Designing an antibody Fv against RNA-free ribonuclease P

An arginine midway along a helix, flanked by another a turn away on either side, is the landmark of this site on RNA-free ribonuclease P from Hyperthermus butylicus. The surrounding surface is mostly helical and mixes basic, acidic and nonpolar side chains.

Target sequence: MAEARLQRLLRVYVLDTSALTDTRLRSLLGSGSLDEAVRRFAELIASVRIAYGVEVYMPPTVYEEARRFLLSNGVTVQSFEALAAWITIKPPTRHEIRIPASIVRDYVEEVRARLARGLRVAEEHVRRAFEAGGLYAAETASREARREKLGAIIRGLRERYREATRHGMLDSVEDLDAVLLALEVRGVLVSNDEGVRRFAEALGVISIDPPKFISVLQGLLRHSKTGGVAREEAHSTS

Starting Fv: VH: EVQLLESGGGLVQPGGSLRLSCAASGFTFSDYAMSWVRQAPGKGLEWVSAISGSGGYTYYADSVKGRFTISRDNSKNTLYLQMNSLRAEDTAVYYCARHYEGVDSYYFDYWGQGTLVTVSS VL: NFMLTQPHSVSESPGKTVTISCTRSSGSIASNYVQWYQQRPGSSPTTVIYEDDQRPSGVPDRFSGSIDSSSNSASLTISGLKTEDEADYYCQSYDYSNLVVFGGGTKLTVL

A model of the two together, with the target as the first chain:
């Protein structure tokens, strides 16, 4: 038998946006379209809620982000609302949540390291812009062509800077809300975002990726069909 | 040359309906999101509604939600605004505006000349 | 929802420099791009600044845009002011919910 503590951890989940935008959802749910995958996900969540009382939570900030993404990518309002009906939308109680100072210190040190990487990206792109300026000075390039080249370098800087400083780090309020809610409700965080999961685990929040989440829920339903409900019911005398 | 030409404005009584059109030319219409932006006489600009290039997604300001419907016919290169349950505060010049290319761009790079809607008894 | 607050009017002499402010009421000014539009009397708006500080082709380099996170504001600066710059100026931004907001507009008078 799983311990009461382990069974409790299997009953409460918090989704971040990546749990709904993971590109593997269609194949994991055996679906040809994202709309069908969302409907099957809704059915899965509903089934485990009914059979085992499994609770799935989402902060309002994550809900709005996920809704915008899914509707923009061909999910019908009806399919999204069918999913949302089985998810509890709850804001974290931010004023009451406490975070250890050592976790904040570690986060600050990671930010400093990433800012240093960002500075190196910026220096590289300044050098590229200086070199490009030399080439255009040696050629009779138009003023517009030079501005287009400079624009391309700046866009590359912005992209590379964002990647160097933000990739793999908790950097949005939506992701923070998911972590805080998971801490508050003592739930398992479902996310494929490395930075979000690292921050959550530093706070003692257990996290799993969306494929593992789906596998766990499907396993619960298989167990239920064979009479292995969470209460460990006595076998029938047929 | 990009051109946007609004039409369909006029005088209408409160509670009435009106349909605005915006004829687009000089670009691949279906590639661009479009907006309606209005300006009451002597007042500032107010965004009204937006529609995606395919027409699959629509957005509305709170002041018009439930009363106005944005649509497009990409085969006719035409943007529409159906205005129902009109109120005096809907009196304005209505501009058709093109979104700058890219994903969620809310930079309006081309504007039409506008069409006047007057809601008065 | 958020608001963008602009001064109602500003005035300055030809050849001088004017700055028009645009203050965001909630959320960070830096989170979403700011655009600036010029509207001359009887005309449709035209863009003078997009994406905080970018000029469309054909807009003179005496027009510049900036943002200031400490005051949560954007600014349009027009140097070498000319009589043809007399117009209404609107800032504009947006948020995650695809809400588009214009500032109240600033009438620039060139004396």
């Amino acid at each position: 038998m799983a311990e009461a503590r382990l069974q409790r951890l299997l009953r409460v989940y918090v989704l971040d946006t990546s749990a709904l935008t993971d590109t593997r959802l269609r194949s994991l749910l055996g679906s040809g379209s994202l709309d069908e995958a969302v409907r099957r996900f809704a059915e899965l969540i509903a089934s485990v809620r009914i059979a085992y009382g499994v609770e799935v939570y989402m902060p309002p900030t994550v809900y709005e982000e996920a809704r915008r993404f899914l509707l923009s990518n061909g999910v019908t309002v009806q399919s999204f609302e069918a999913l949302a009906a089985w998810i509890t939308i709850k804001p974290p109680t931010r004023h009451e949540i406490r975070i250890p100072a050592s976790i904040v210190r570690d986060y600050v040190e990671e930010v400093r390291a990433r800012l240093a990487r960002g500075l190196r990206v910026a220096e590289e792109h300044v050098r590229r812009a200086f070199e490009a300026g030399g080439l255009y000075a040696a050629e009779t390039a138009s003023r517009e062509a030079r501005r287009e080249k400079l624009g391309a370098i700046i866009r590359g800087l912005r992209e590379r800077y964002r990647e160097a400083t933000r990739h793999g780090m908790l950097d949005s309020v939506e992701d923070l809300d998911a972590v805080l809610l998971a801490l508050e409700v003592r739930g398992v965080l479902v996310s494929n975002d490395e930075g979000v999961r690292r921050f959550a685990e530093a706070l003692g929040v257990i996290s799993i990726d969306p494929p593992k989440f789906i596998s766990v829920l499907q396993g619960l339903l298989r167990h239920s069909k064979t009479g292995g409900v969470a209460r460990e019911e006595a076998h029938s005398t047929s | 040359e990009v051109q946007l030409l609004e039409s369909g404005g006029g005088l209408v009584q409160p509670g009435g309906s009106l349909r605005l059109s915006c004829a687009a030319s000089g670009f691949t219409f279906s590639d661009y999101a479009m907006s309606w932006v209005r300006q009451a006489p002597g007042k500032g600009l107010e965004w009204v509604s937006a529609i995606s290039g395919s027409g699959g997604y629509t957005y509305y300001a709170d002041s018009v939600k439930g009363r106005f419907t944005i649509s497009r016919d990409n085969s006719k290169n035409t943007l529409y605004l159906q205005m129902n349950s009109l109120r005096a505060e809907d009196t304005a010049v209505y501009y058709c505006a093109r979104h700058y290319e890219g994903v969620d761009s809310y930079y309006f790079d081309y504007w039409g000349q506008g069409t006047l809607v007057t809601v008065s008894s | 929802n958020f608001m963008l607050t602009q001064p109602h009017s500003v005035s300055e002499s030809p050849g001088k420099t004017v700055t028009i402010s645009c203050t965001r009421s909630s959320g960070s000014i830096a989170s979403n791009y700011v655009q600036w539009y010029q509207q001359r009397p009887g005309s449709s708006p035209t863009t003078v600044i997009y994406e905080d500080d970018q000029r469309p082709s054909g807009v003179p380099d005496r027009f510049s845009g900036s943002i200031d996170s400490s005051s949560n504001s954007a600014s349009l600066t027009i140097s070498g002011l000319k009589t043809e710059d007399e117009a209404d100026y609107y800032c504009q931004s947006y948020d995650y919910s695809n809400l588009v907001v214009f500032g109240g507009g600033t009438k620039l008078t060139v004396l």

HC and LC mark the binder's heavy and light chains, and numbering runs sequentially along each chain instead of following an antibody scheme. Nothing here is measured: the structures and all effects on binding are computed predictions. The starting Fv, our first working design, cannot be placed on the target with any confidence.

Trial 1. LC S97D ranks just as poorly as the start. The mutation puts a negative charge in CDR-L3, but neither version docks reliably, so there are no contacts to compare. It is not kept.

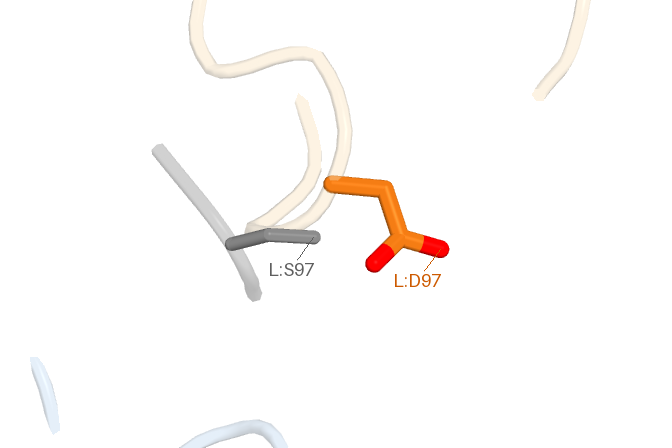
LC S97D, with the old binder laid onto the new pose and no target residue near enough to draw; close-ups show old side chains in gray, new ones in orange and any target residues in blue. The close-ups each come from a single predicted structure, whose polar contacts are dashed; some don't hold up in repeat predictions, and the text doesn't count them.

Trial 2. HC Y100S+D104R+S105D leaves the rank equally low. These mutations remove an aromatic ring from CDR-H3 and rearrange its charges, yet the Fv still finds no definite placement. The start remains the working design.

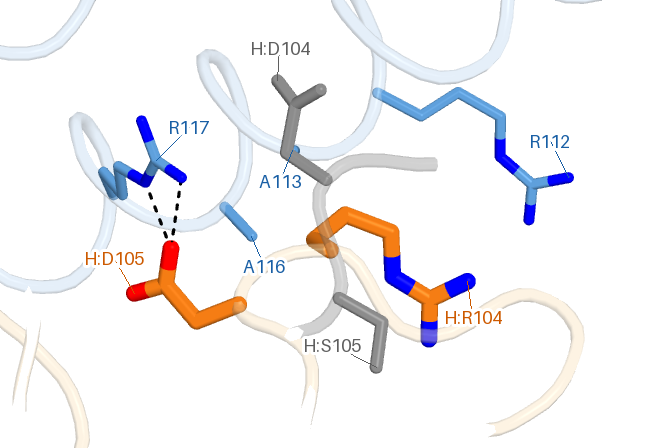
HC D104R and S105D near target R112, A113, A116 and R117, with the old binder laid onto the new pose.

Trial 3. With LC N98D, the rank is again no different. An acid in CDR-L3 is chemically plausible against so many arginines, but this one alone yields no dependable complex, and it is dropped.

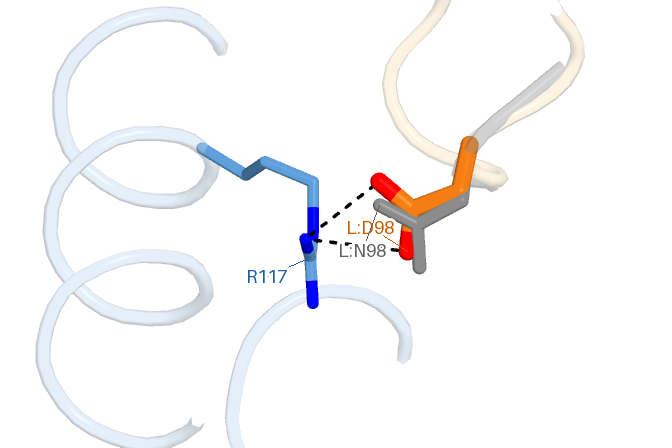
LC N98D beside target R117, with the old binder superposed on the new pose.

Trial 4. LC S28D+D53N+N98D also ties with the start. Adding acids to CDR-L1 and CDR-L3 while neutralizing one in CDR-L2 leaves the docking unresolved, so nothing carries forward.

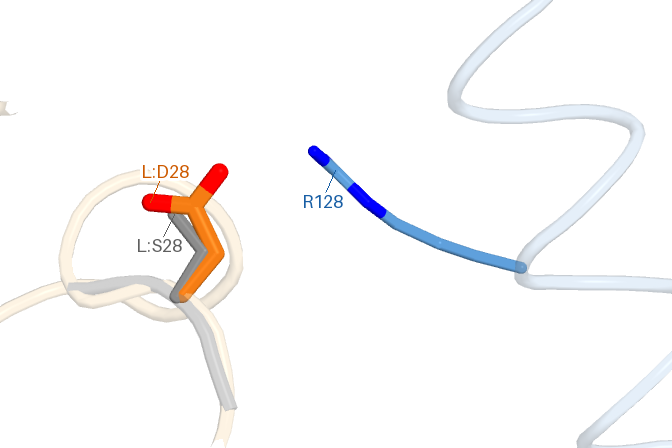
LC S28D beside target R128, with the old binder superposed on the new pose.

Trial 5. HC S52K+D104R + LC S31D ranks far higher and becomes the working design. There is now an interface to read. In CDR-H2, HC K52 forms a salt bridge with target E110 and lies against target D106, hydrogen bonding to its backbone. In CDR-L1, LC D31 pairs with target R160 and touches V121. HC R104, in CDR-H3, rests on target A113 and A116. Matching charges at well-separated spots plausibly fixes the orientation of the Fv, though the mutations arrive together and none can take sole credit.

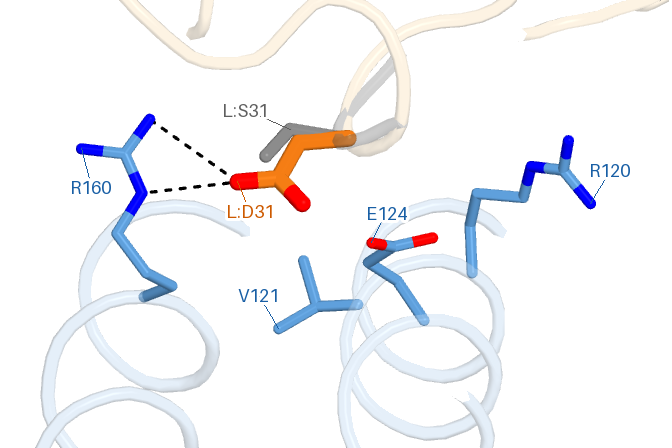
LC S31D among target R120, V121, E124 and R160, with the old binder laid onto the new pose.

Trial 6. LC S28D+N98D ranks far lower and is discarded. In the working design, LC S28 only grazes target R128 and R160, while LC N98 hydrogen bonds to target R117. With both turned to aspartate, the complex is no longer predicted reliably. Acids beside arginines look reasonable, and the contacts do not explain the collapse.

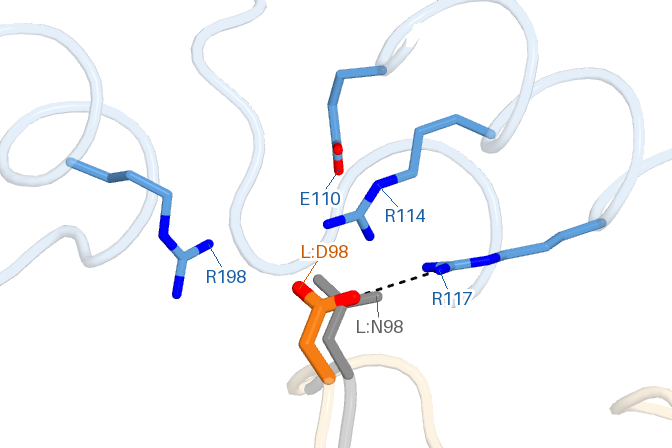
LC N98D with target E110, R114, R117 and R198.

Trial 7. HC Y100S + LC S28D+D53N+N98D comes out about level with the working design. LC D28 now forms a salt bridge with target R128. LC D98 replaces the asparagine's hydrogen bond with salt bridges to target R114 and R117, but sits near the like charge of target E110. HC position 100 and LC position 53 make no lasting contact before or after. Elsewhere, HC V103 settles against target R112 and A113, while hydrogen bonds to target R105, D106 and R117 disappear. Gains and losses may cancel, and the set is not adopted.

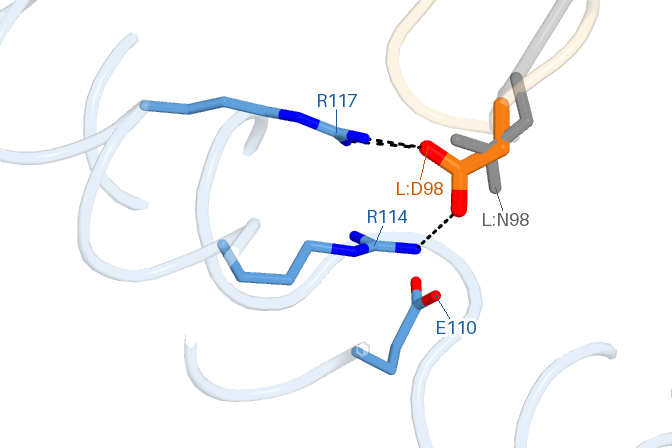
LC N98D with target E110, R114 and R117.

Trial 8. HC S105D + LC N98D makes no real difference to the rank. HC S105 has no steady partner, whereas the aspartate reaches target R117. LC D98 pairs with that same arginine, again close to target E110. HC Y59 gains a hydrogen bond to target E110, but others to target R105, D106 and R198 are lost, perhaps offsetting the new salt bridges. The working design stands.

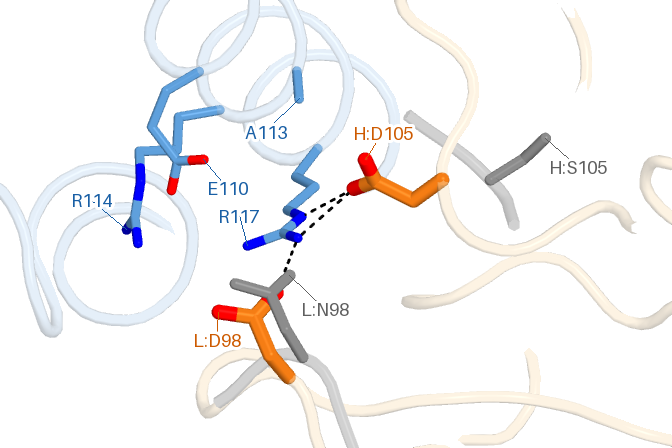
LC N98D and HC S105D around target E110, A113, R114 and R117.

Trial 9. LC G27K ranks about the same. The glycine just brushes target R160, while the lysine extends to a salt bridge with target E163. Meanwhile LC D31 loses its packing against target V121. An exposed ion pair often gains little over interactions with water, which may apply here. The mutation is left behind.

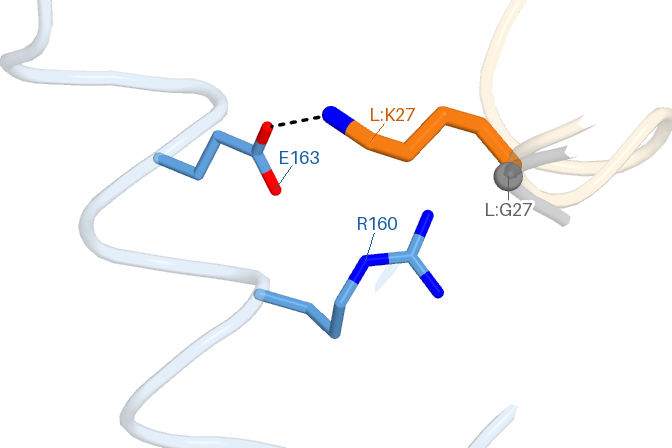
LC G27K with target R160 and E163.

Trial 10. HC T58K + LC G27K+S28D+N98D ranks higher, and all four mutations enter the working design. LC D28 goes from the serine's glancing contact to a salt bridge with target R128, and LC D98 bridges target R114 and R117 despite nearby E110. The lysines do little directly: LC K27 only skims target E163, and HC K58 skims target R198, without the backbone hydrogen bond the threonine makes there. HC Y59 gains a hydrogen bond to target E110, and the HC D31 backbone loses one to target R105. The same two aspartates appear in trials 6 and 7 without benefit, so the gain seems to depend on the combination.

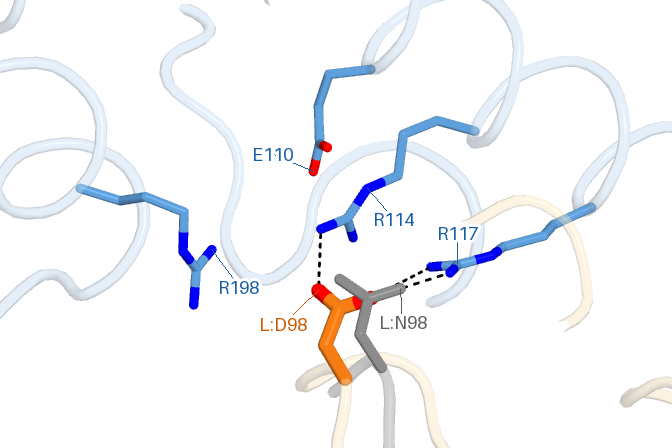
LC N98D amid target E110, R114, R117 and R198.

Trial 11. HC Y57W + LC D28Q+A30H probably ranks lower, and is not kept. HC Y57 lies in a patch formed by target D106, R198, F199 and A202. Tryptophan extends this to target I103 and Y107, with a hydrogen bond to the I103 backbone. LC Q28 trades the salt bridge with target R128 for a hydrogen bond and packing. LC H30 stays against target E124, as the alanine does, and its backbone bonds to target R120. However, HC D31 loses its salt bridge to target R105, hydrogen bonds to target E110 and R117 go, and HC R104 approaches the like-charged target R112. Poorer charge pairing may outweigh the extra packing.

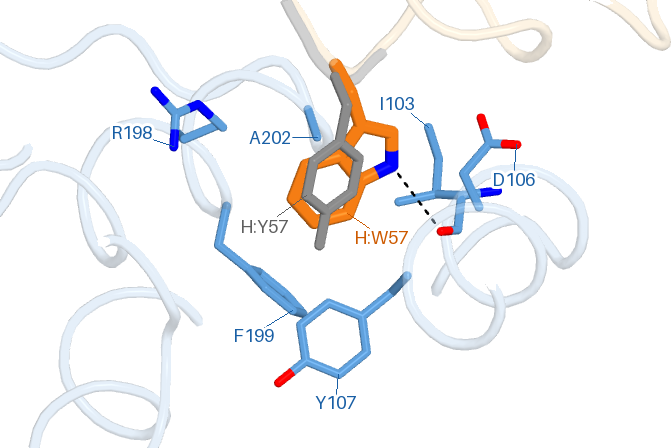
HC Y57W against target I103, D106, Y107, R198, F199 and A202.

Trial 12. HC G56Y+Y59Q + LC D31A+Y33Q sends the rank far lower. No trustworthy placement survives, and the working design is unchanged. The set removes the ring of HC Y59, which lies on target R198 and hydrogen bonds to E110, and that of LC Y33, which lies on target R120. It also deletes the salt bridge from LC D31 to target R160, and puts a bulky ring where HC G56 lightly meets target I103 and A202. Crowding, lost packing or lost charge could each be responsible.

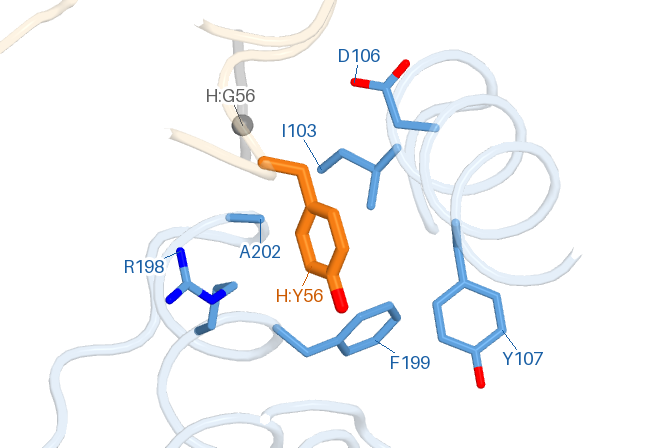
HC G56Y with target I103, D106, Y107, R198, F199 and A202.

Trial 13. HC Y57F+Y100S+S105D + LC D53N ranks higher and is carried forward whole. HC F57 keeps the tyrosine's contacts and adds target I103; a ring without a hydroxyl may suit this partly nonpolar patch. HC D105 gains a salt bridge to target R117, while HC S100 and LC N53, like their predecessors, have no stable partner. The rank rises even though hydrogen bonds to target E110 and R117 are lost, HC R104 leaves target A116, and LC K27 moves against the like-charged target R160. Only HC Y57F has not appeared before, but the background has changed too, so its share is uncertain.

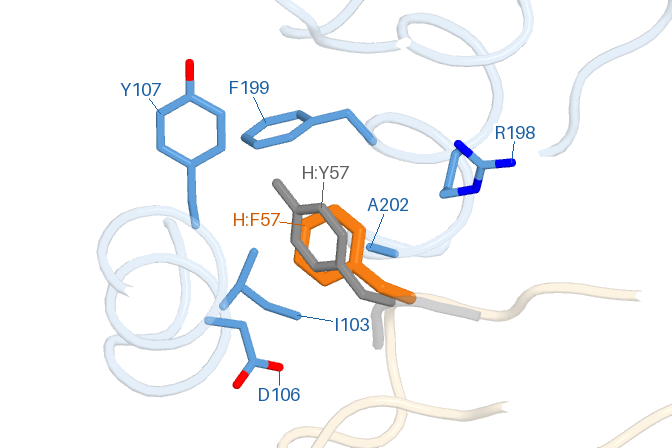
HC Y57F against target I103, D106, Y107, R198, F199 and A202.

Trial 14. HC S30D leaves the rank essentially where it is. Neither serine nor aspartate at this CDR-H1 position holds on to the target. The indirect changes are mixed: CDR-H3 gains packing on target E109 and A116 and LC K27 leaves target R160, but HC D31 loses its salt bridge to target R105 and LC D28 nears the acidic target E124. The serine stays.

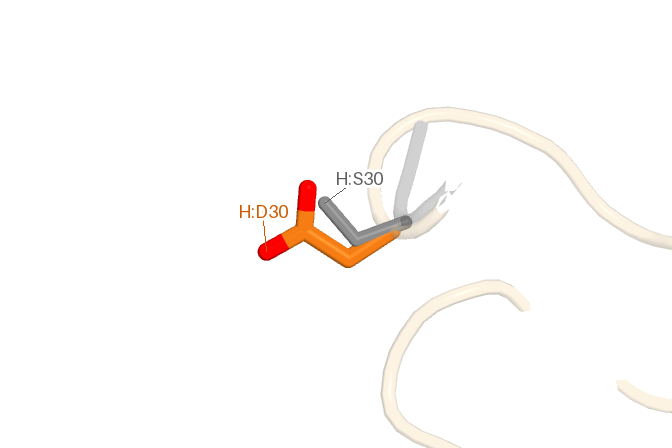
HC S30D, with no target residue close enough to draw.

Trial 15. HC R104P ranks on a par with the working design. The arginine by now leans on target E110, whereas proline makes no persistent contact. Elsewhere, the LC N32 backbone gains a hydrogen bond to target R120, and LC D98 a salt bridge to target R117. The arginine side chain thus looks dispensable in this setting, although the proline is not adopted.

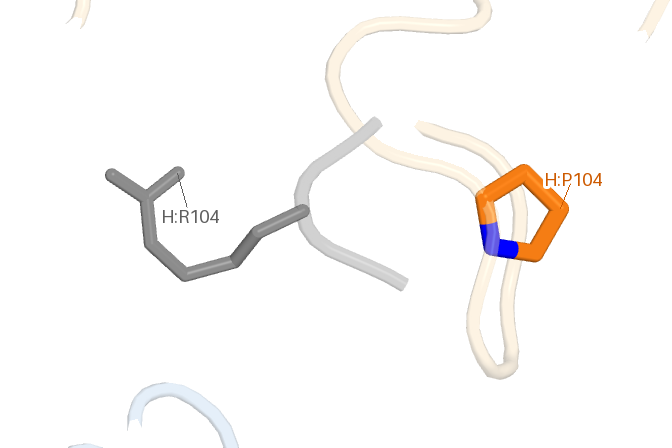
HC R104P, with the old binder laid onto the new pose and no target residue close enough to draw.

The best design overall comes from trial 13 and carries HC S52K+Y57F+T58K+Y100S+D104R+S105D and LC G27K+S28D+S31D+D53N+N98D. It ranks far higher than the start, and its interface is predicted with moderate confidence.

Final Fv: VH: EVQLLESGGGLVQPGGSLRLSCAASGFTFSDYAMSWVRQAPGKGLEWVSAIKGSGGFKYYADSVKGRFTISRDNSKNTLYLQMNSLRAEDTAVYYCARHSEGVRDYYFDYWGQGTLVTVSS VL: NFMLTQPHSVSESPGKTVTISCTRSSKDIADNYVQWYQQRPGSSPTTVIYEDNQRPSGVPDRFSGSIDSSSNSASLTISGLKTEDEADYYCQSYDYSDLVVFGGGTKLTVL

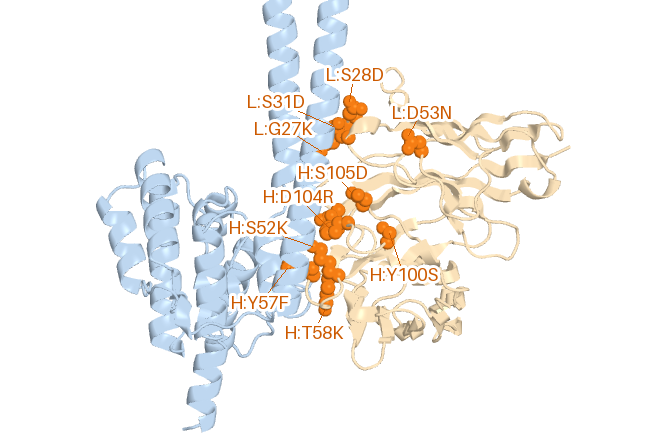
The whole final complex, with the target in pale blue, the binder in pale orange and side chains that differ from the start as orange spheres.

The predictions favor a binder whose charges complement the target's local ones. Acids face the arginines: LC D31 meets target R160, LC D28 meets R128, LC D52 meets R120, HC D105 meets R117 and HC D31 meets R105. Lysines face the acids, HC K52 at target E110 and LC K27 at target E163, while the small polar HC S54 hydrogen bonds to target D106. Aromatic rings supply much of the packing, with HC F57 in the patch around target I103, F199 and A202, and HC Y59, LC Y33 and LC Y96 on target R198, R120 and R117 respectively. Most of this support comes from combined mutations.

The predictions disfavor adding bulk at HC G56 while stripping HC Y59, LC D31 and LC Y33, and, less surely, the set with tryptophan at HC position 57 and no acid at LC position 28. They give no reason to change HC position 30, and no sign that HC position 104 still needs its arginine. LC D98 is ambiguous, ending up beside target E110 without a steady salt bridge. On this densely charged surface an extra ion pair does not reliably raise the rank, so each charge is best judged together with its neighbors and the contacts it displaces.